The surface this binder covers is a mostly helical face of Cx9C motif-containing protein 4 from perching birds (Passeriformes), where hydrophobic side chains lie among polar and charged ones, with loops alongside. The binder is a 72-residue minibinder that lays its first helix across this face and adds contacts from its second and third helices and its loops.

Target sequence: MSRKDPCQKQACEIQKCLQANNYVESKCEAALQEMRKCCARFTKGRSVCCSGFEREEMEREKAKLTSKGISPPPQ

Starting binder sequence: LSEATIYILIANMELQINQVDSYEEAIRIVRREIRFAEAARGRPGVEELLEALREMLEAVEELLEEEEAANN

Every structure and every change in binding described here is computed by a model, not measured. Each round applies a set of swaps to the working design, meaning the best binder so far.

## Round 1: positions 3, 12 and 36

The predicted effect of E3Y, N12L and F36W is neutral for binding. In the binder's first helix, Leu12 gives up the asparagine's hydrogen bond to target Gln15 but lies against target Gln8, Ala11, Cys12 and Gln15, so broader packing may offset the loss. Binder Tyr3 settles against target Arg55, while Trp36 covers the same residues as the phenylalanine. The working design stays as it is.

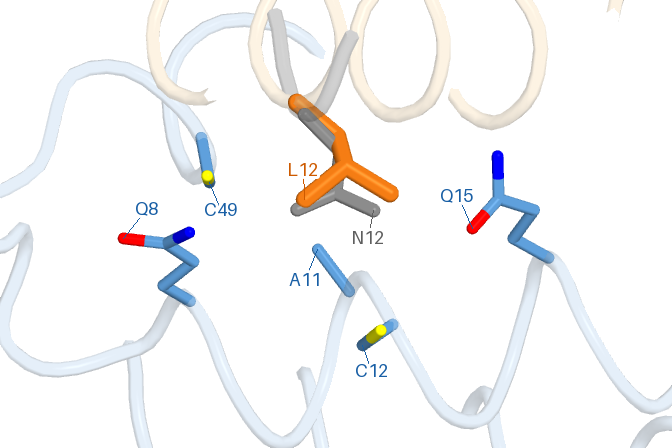
N12L, with the old side chain in gray, the new one in orange, and target Gln8, Ala11, Cys12 and Gln15 in blue. Only one of the repeated predictions is pictured each time, with dashes for its possible hydrogen bonds; only those that persist from model to model count as bonds in the text.

## Round 2: positions 5, 12 and 33

The binder bearing T5Y, N12M and E33T is predicted to engage the target far less tightly than the working design. The model cannot place it reliably, leaving the new contacts unknown. All three original residues make hydrogen bonds: Thr5 to target Glu25, Asn12 to target Gln15, and Glu33 to target Gln15, Gln19 and Tyr23. Disturbing them together may be too much, and the swaps are dropped.

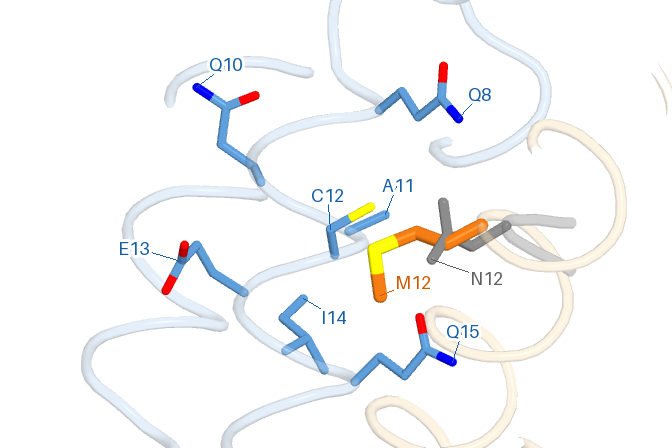
N12M laid onto the earlier design's pose, near target Ala11, Cys12 and Gln15.

## Round 3: positions 1 and 8

With L1Q and I8T, the binder is predicted to rank above the working design. In the first helix, Ile8 rests against target Ala11, Ile14, Met35 and Phe53. The smaller Thr8 keeps target Ala11 and Phe53 and adds a hydrogen bond to the backbone of target Cys49, suggesting that this hydrophobic patch also accommodates a hydroxyl. At the binder's tip, Gln1 gives up the leucine's packing with target Leu18 and Tyr23. Either swap could drive the gain, and both are carried forward.

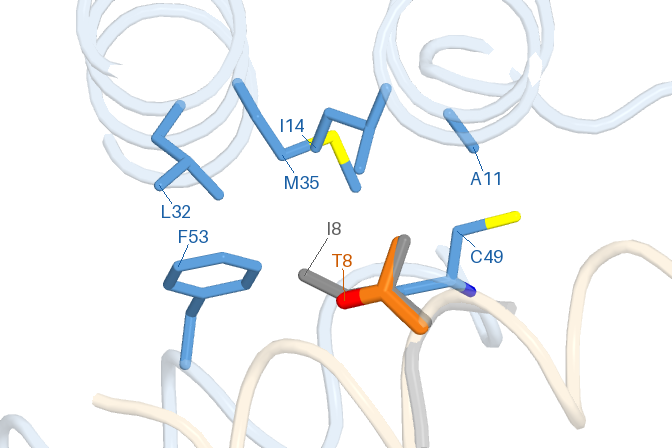
I8T among target Ala11, Ile14, Met35, Cys49 and Phe53.

## Round 4: positions 15 and 36

If L15A and F36A are engineered into this binder, the target is expected to find it a looser partner. Binder Leu15 spans target Asp5, Gln8 and Val48, whereas alanine only grazes Gln8. In the second helix, Ala36 still meets target Tyr23 but no longer reaches target Gln19. Binder Thr8 also loses its hydrogen bond. The shortened side chains probably cover too little surface, and neither is kept.

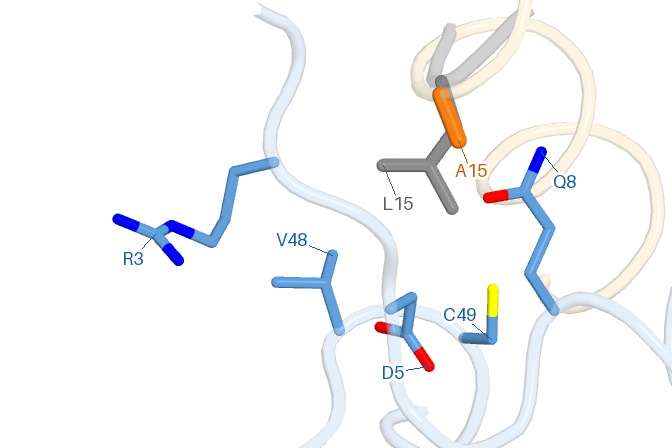
L15A facing target Asp5, Gln8 and Val48.

## Round 5: positions 3 and 33

Introduce E3D and E33D, and what you get is essentially no shift in predicted binding. Each swap keeps the charge but shortens the reach. Binder Asp3 loses the salt bridge to target Arg55, while Asp33 holds its hydrogen bonds to target Gln15 and Gln19 but releases Tyr23. The lost links appear dispensable, and the working design is unchanged.

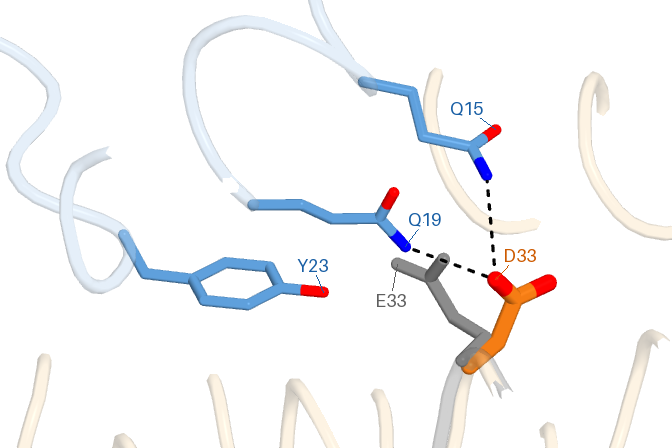
E33D with target Gln15, Gln19 and Tyr23.

## Round 6: positions 1, 15 and 36

For Q1L, L15P and F36L, the computed effect on binding is unfavorable. Binder Pro15 retains only target Gln8 among the leucine's partners, and proline may also distort the first helix, where binder Gln19 loses its hydrogen bond to that same residue. Binder Leu36 keeps target Gln19 but loses Tyr23, while Leu1 regains target Leu18. The set is discarded.

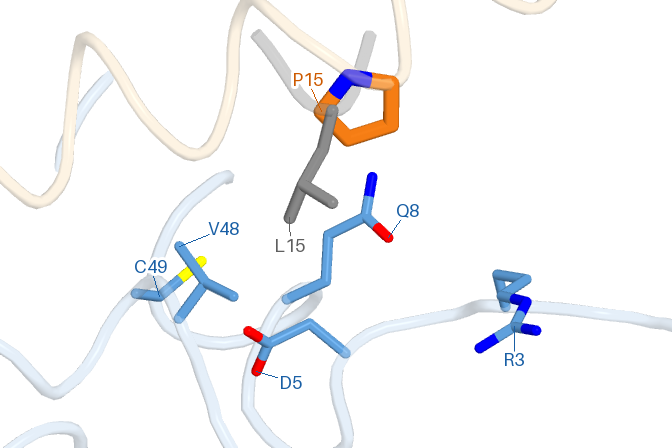
L15P beside target Asp5, Gln8 and Val48.

## Round 7: positions 18, 33 and 43

N18L, E33D and R43L come out neutral for modelled binding. Binder Leu18 loses a backbone hydrogen bond to target Arg3, and Asp33 again bonds to target Gln15 and Gln19. In a binder loop, Leu43 leans on target Tyr23, which the arginine only skims. Small gains and losses may cancel, and the working design stands.

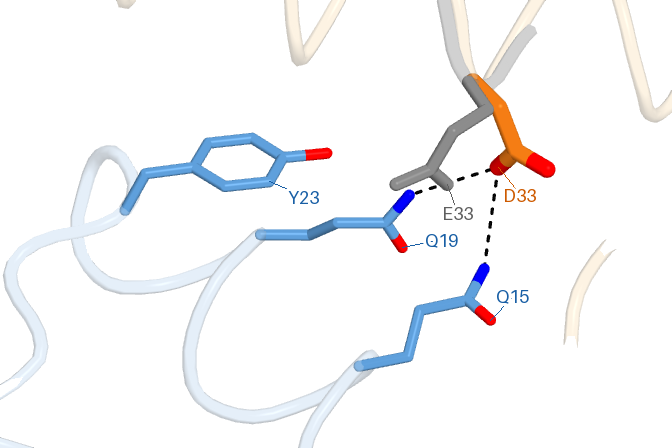
E33D opposite target Gln15, Gln19 and Tyr23.

## Round 8: positions 1, 3 and 49

The binder bearing Q1R, E3Y and L49Q is expected to hold the target far less tightly than the working design. Binder Arg1 hardly reaches target Glu25, and Tyr3 forfeits the salt bridge to target Arg55. In the third helix, Gln49 adds a hydrogen bond to target Tyr23, but binder Leu9 and Phe36 both lose that ring. Since position 3 tolerates changes in earlier rounds, the other swaps are likelier causes, perhaps through disturbed packing around the tyrosine. None is adopted.

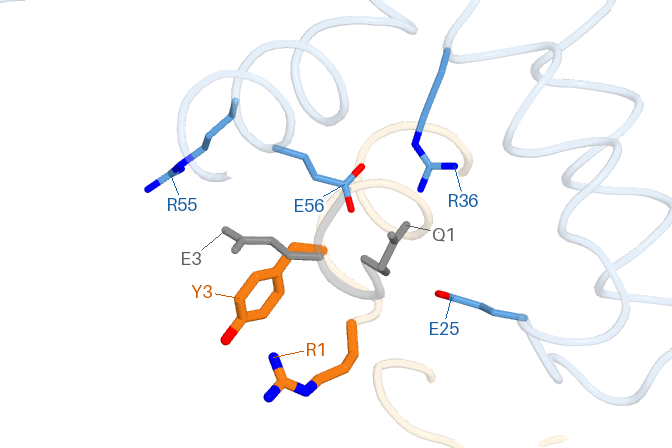
Q1R and E3Y near target Glu25, Arg36, Arg55 and Glu56.

## Round 9: positions 8 and 33

With T8M and E33L, the binder ranks far below the working design in predicted binding. No trustworthy arrangement of the complex emerges. Neither hydrophobic side chain can reproduce the hydrogen bonds from binder Thr8 to target Cys49 or from binder Glu33 to target Gln15, Gln19 and Tyr23, which may explain the drop. Both swaps are left behind.

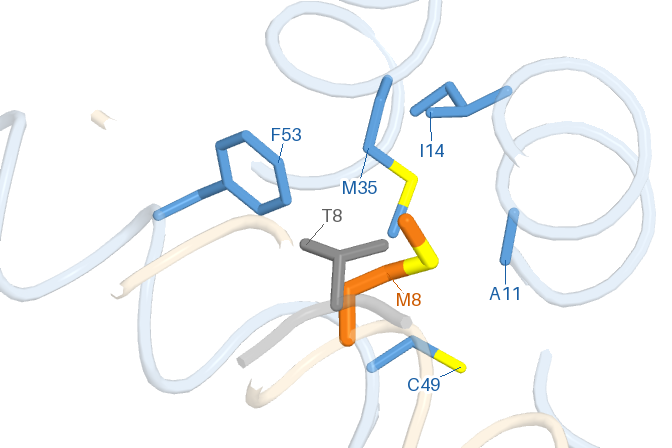
T8M with target Ala11, Ile14, Met35, Cys49 and Phe53.

## Round 10: positions 9 and 43

If L9M and R43E are built in, the target is predicted to find the binder much the same partner. In the first helix, Met9 covers target Gln15, Leu18 and Tyr23 just as leucine does, consistent with their similar size and hydrophobicity. Binder position 43 only brushes the target loop from Asn22 to Val24, whichever charge it carries. The working design keeps Leu9 and Arg43.

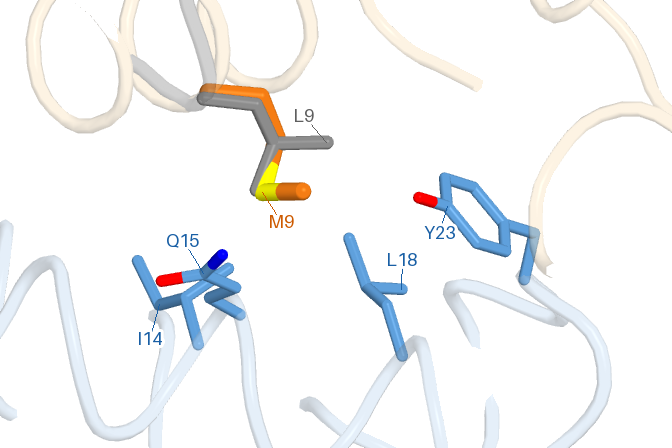
L9M beside target Gln15, Leu18 and Tyr23.

## Round 11: positions 7, 9 and 15

Introduce Y7R, L9N and L15P, and the result is a steep decline in predicted binding. The variant has no dependable placement, so only the old contacts offer clues. Binder Tyr7 meets target Gly52 and Arg55, Leu9 covers target Leu18 and Tyr23, and Leu15 reaches target Val48. Removing both leucines while inserting a proline plausibly undermines the first helix and its packing. The swaps are rejected.

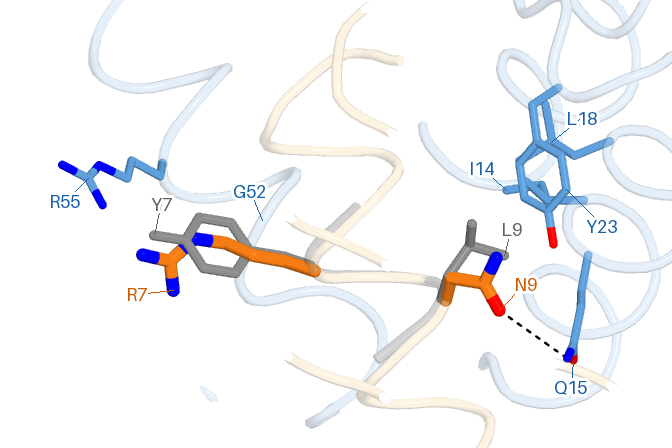
L9N and Y7R with target Leu18, Tyr23, Gly52 and Arg55.

## Round 12: positions 1 and 49

The model rates the effect of Q1F and L49F on binding as unfavorable. Binder Phe1 lies against target Leu18 and Tyr23, and Phe49 keeps the leucine's contact with that tyrosine. Some contacts appear elsewhere, but binder Ala4, Thr8 and Leu9 lose target Phe53, Ala11 and Tyr23, respectively. The added rings may nudge the first helix out of its seat, and neither is retained.

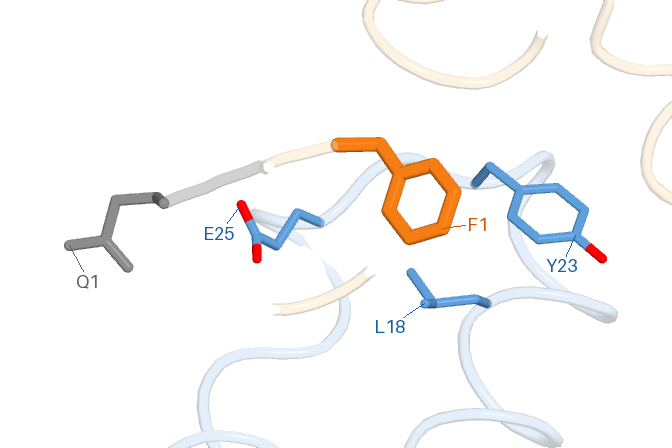
Q1F, with the old binder laid onto the new pose, near target Leu18, Tyr23 and Glu25.

## Round 13: positions 11, 12 and 18

The predicted effect of A11M, N12D and N18Q is unfavorable for binding. Binder Met11 gains packing with target Val48, but Asp12 loses the hydrogen bond to target Gln15, and Gln18 loses the link to target Arg3. Both bonds also vanish in neutral rounds, so their loss alone is a weak explanation. A negative charge pressed against target Ala11 may be the greater cost. The working design is unchanged.

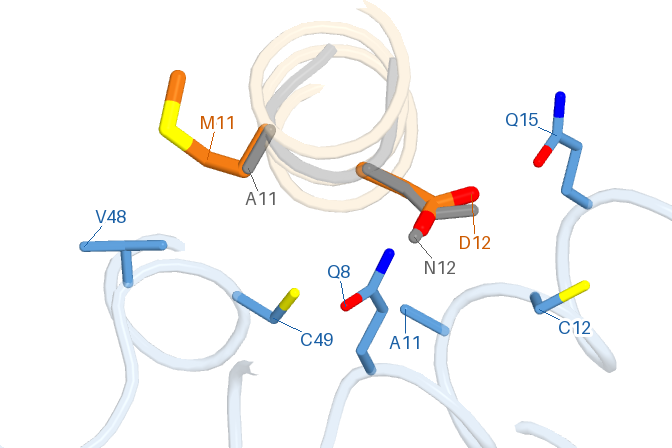
N12D and A11M among target Ala11, Gln15, Val48 and Cys49.

## Round 14: positions 1, 9 and 36

The binder bearing Q1K, L9W and F36T is modelled as engaging the target far less tightly than the working design. Its position on the target is too uncertain to read contacts from. Tryptophan may be too bulky where binder Leu9 fits against target Gln15, Leu18 and Tyr23, and threonine too small to replace binder Phe36 over target Gln19 and Tyr23. All three swaps are dropped.

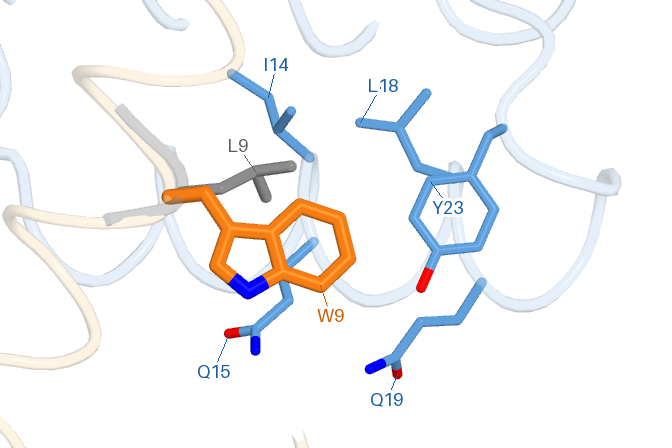
L9W with target Gln15, Leu18, Gln19 and Tyr23.

## Round 15: positions 3 and 43

With E3Q and R43L, the binder is expected to rank alongside the working design. Uncharged binder Gln3 loses the salt bridge to target Arg55, while binder Leu43 and Ala37 pick up target Tyr23. Both swapped positions again look tolerant, but nothing is carried forward.

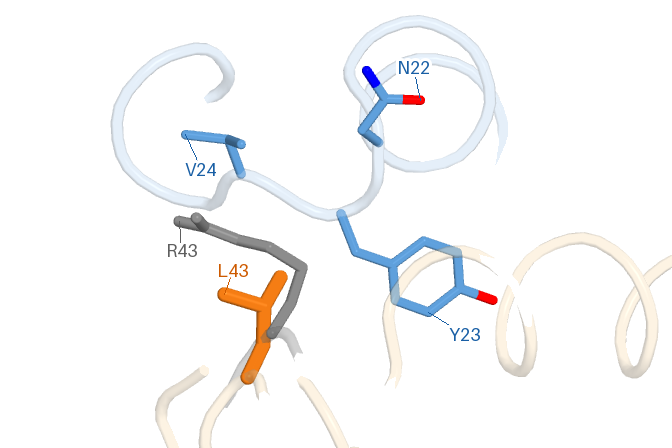
R43L next to target Asn22, Tyr23 and Val24.

## Round 16: positions 5, 13 and 33

If T5V, M13V and E33N are engineered in, the target is predicted to find the binder a tighter partner. Binder Val5, shaped like threonine but nonpolar, trades a hydrogen bond to target Glu25 for packing against Glu25 and Leu32. Binder Asn33 keeps the bonds to target Gln15 and Gln19 without a charge, and Val13, like the methionine, scarcely meets the target. Binder Leu9 also gains target Ile14. Closer hydrophobic packing may explain the gain, though no swap is isolated. All three join the working design.

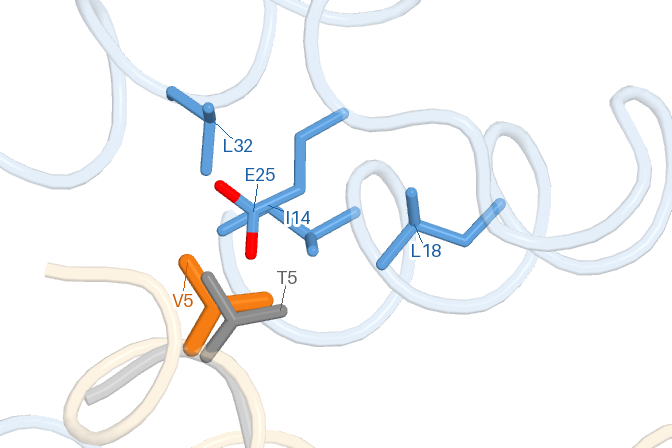
T5V near target Ile14, Leu18, Glu25 and Leu32.

## Round 17: positions 1 and 33

Introduce Q1L and N33E, and you get a decline in predicted binding. Both restore starting residues. Binder Glu33 bonds to the same target glutamines as the asparagine, while Leu1 returns to target Leu18 and Tyr23 and binder Leu9 loses target Ile14 and Tyr23. As in round 12, a hydrophobic first residue may compete with Leu9, although the restored charge could also matter. Gln1 and Asn33 stay.

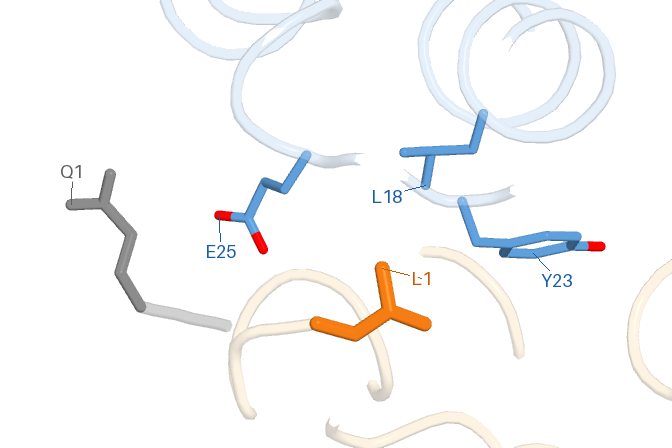
Q1L, with the old binder laid onto the new pose, beside target Leu18, Tyr23 and Glu25.

## Round 18: positions 4 and 18

For A4H and N18V, the computed effect on binding is unfavorable. Binder His4 keeps the alanine's contacts with target Gly52, Phe53 and Glu56 and adds a hydrogen bond to Glu56. Binder position 18 has no lasting contact before or after. The contacts do not explain this decline, and the swaps are set aside.

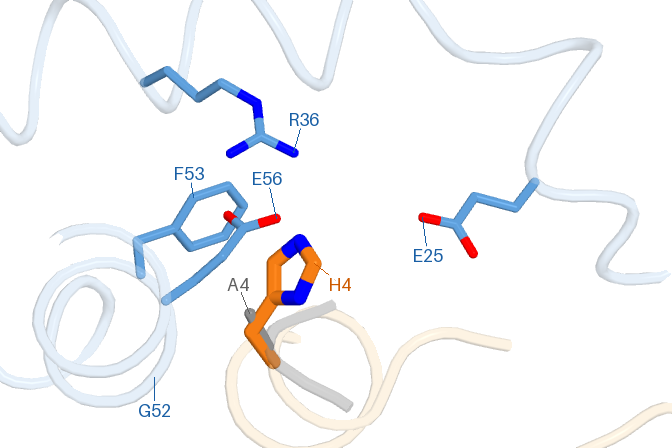
A4H facing target Gly52, Phe53 and Glu56.

## Round 19: positions 7 and 11

Y7E and A11R come out favorable for predicted binding. Binder Tyr7 lies against target Gly52 and Arg55 and hydrogen-bonds to the arginine. Glu7 keeps target Gly52, forms a salt bridge with Arg55 and adds a hydrogen bond to Ser51. One helical turn along, binder Arg11 rests on target Val48, which alanine only just reaches. Charge pairing and the arginine's long aliphatic stem may both contribute, and both swaps are kept.

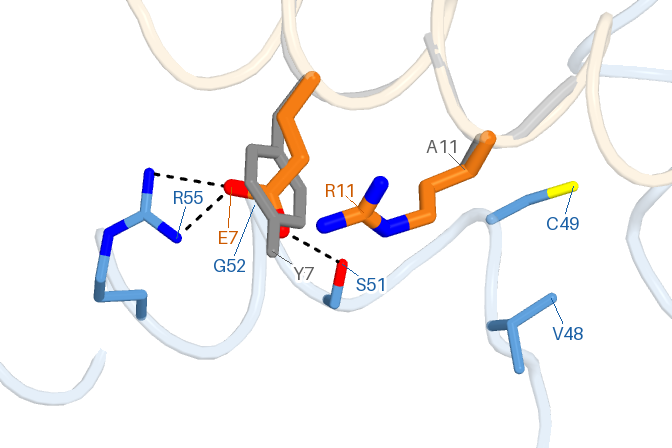
Y7E and A11R with target Val48, Ser51, Gly52 and Arg55.

## The resulting design

The best design overall carries L1Q, T5V, Y7E, I8T, A11R, M13V and E33N. Its predicted binding is far better than the starting binder's, and its interface is modelled with confidence.

Final binder sequence: QSEAVIETLIRNVELQINQVDSYEEAIRIVRRNIRFAEAARGRPGVEELLEALREMLEAVEELLEEEEAANN

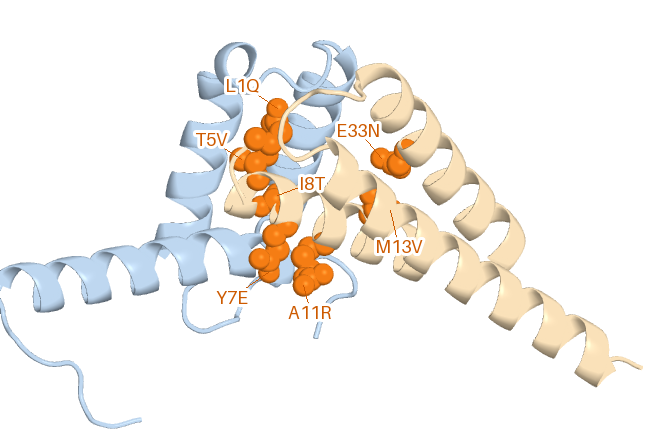
The whole final complex, with the target in pale blue, the binder in pale orange, and side chains that differ from the start as orange spheres.

## What this target wants from a binder

Because the swaps come in groups, preferences at single positions are inferences. Along the binder's first helix, the predictions favor small side chains at 4, 5 and 8: alanine against target Gly52 and Phe53, valine against Glu25, and threonine bonding to the Cys49 backbone. They favor medium hydrophobic residues at 9 and 15, covering target Leu18 and Val48, respectively. An acid at 7, facing target Ser51 and Arg55, does well together with arginine at 11.

Binder Asn12, Gln16 and Asn33 supply hydrogen bonds around target Gln15, with position 33 best served by a polar group that also reaches target Gln19. Binder Phe36 and Leu49 help Leu9 surround target Tyr23, and Gln1 ends up bonding to that tyrosine's backbone. Binder positions 3 and 43 appear permissive.

The predictions disfavor combinations that put proline or alanine at 15, tryptophan or asparagine at 9, threonine or leucine at 33, aspartate or methionine at 12, histidine at 4, a smaller nonaromatic residue at 36, or a hydrophobic or positively charged residue at 1.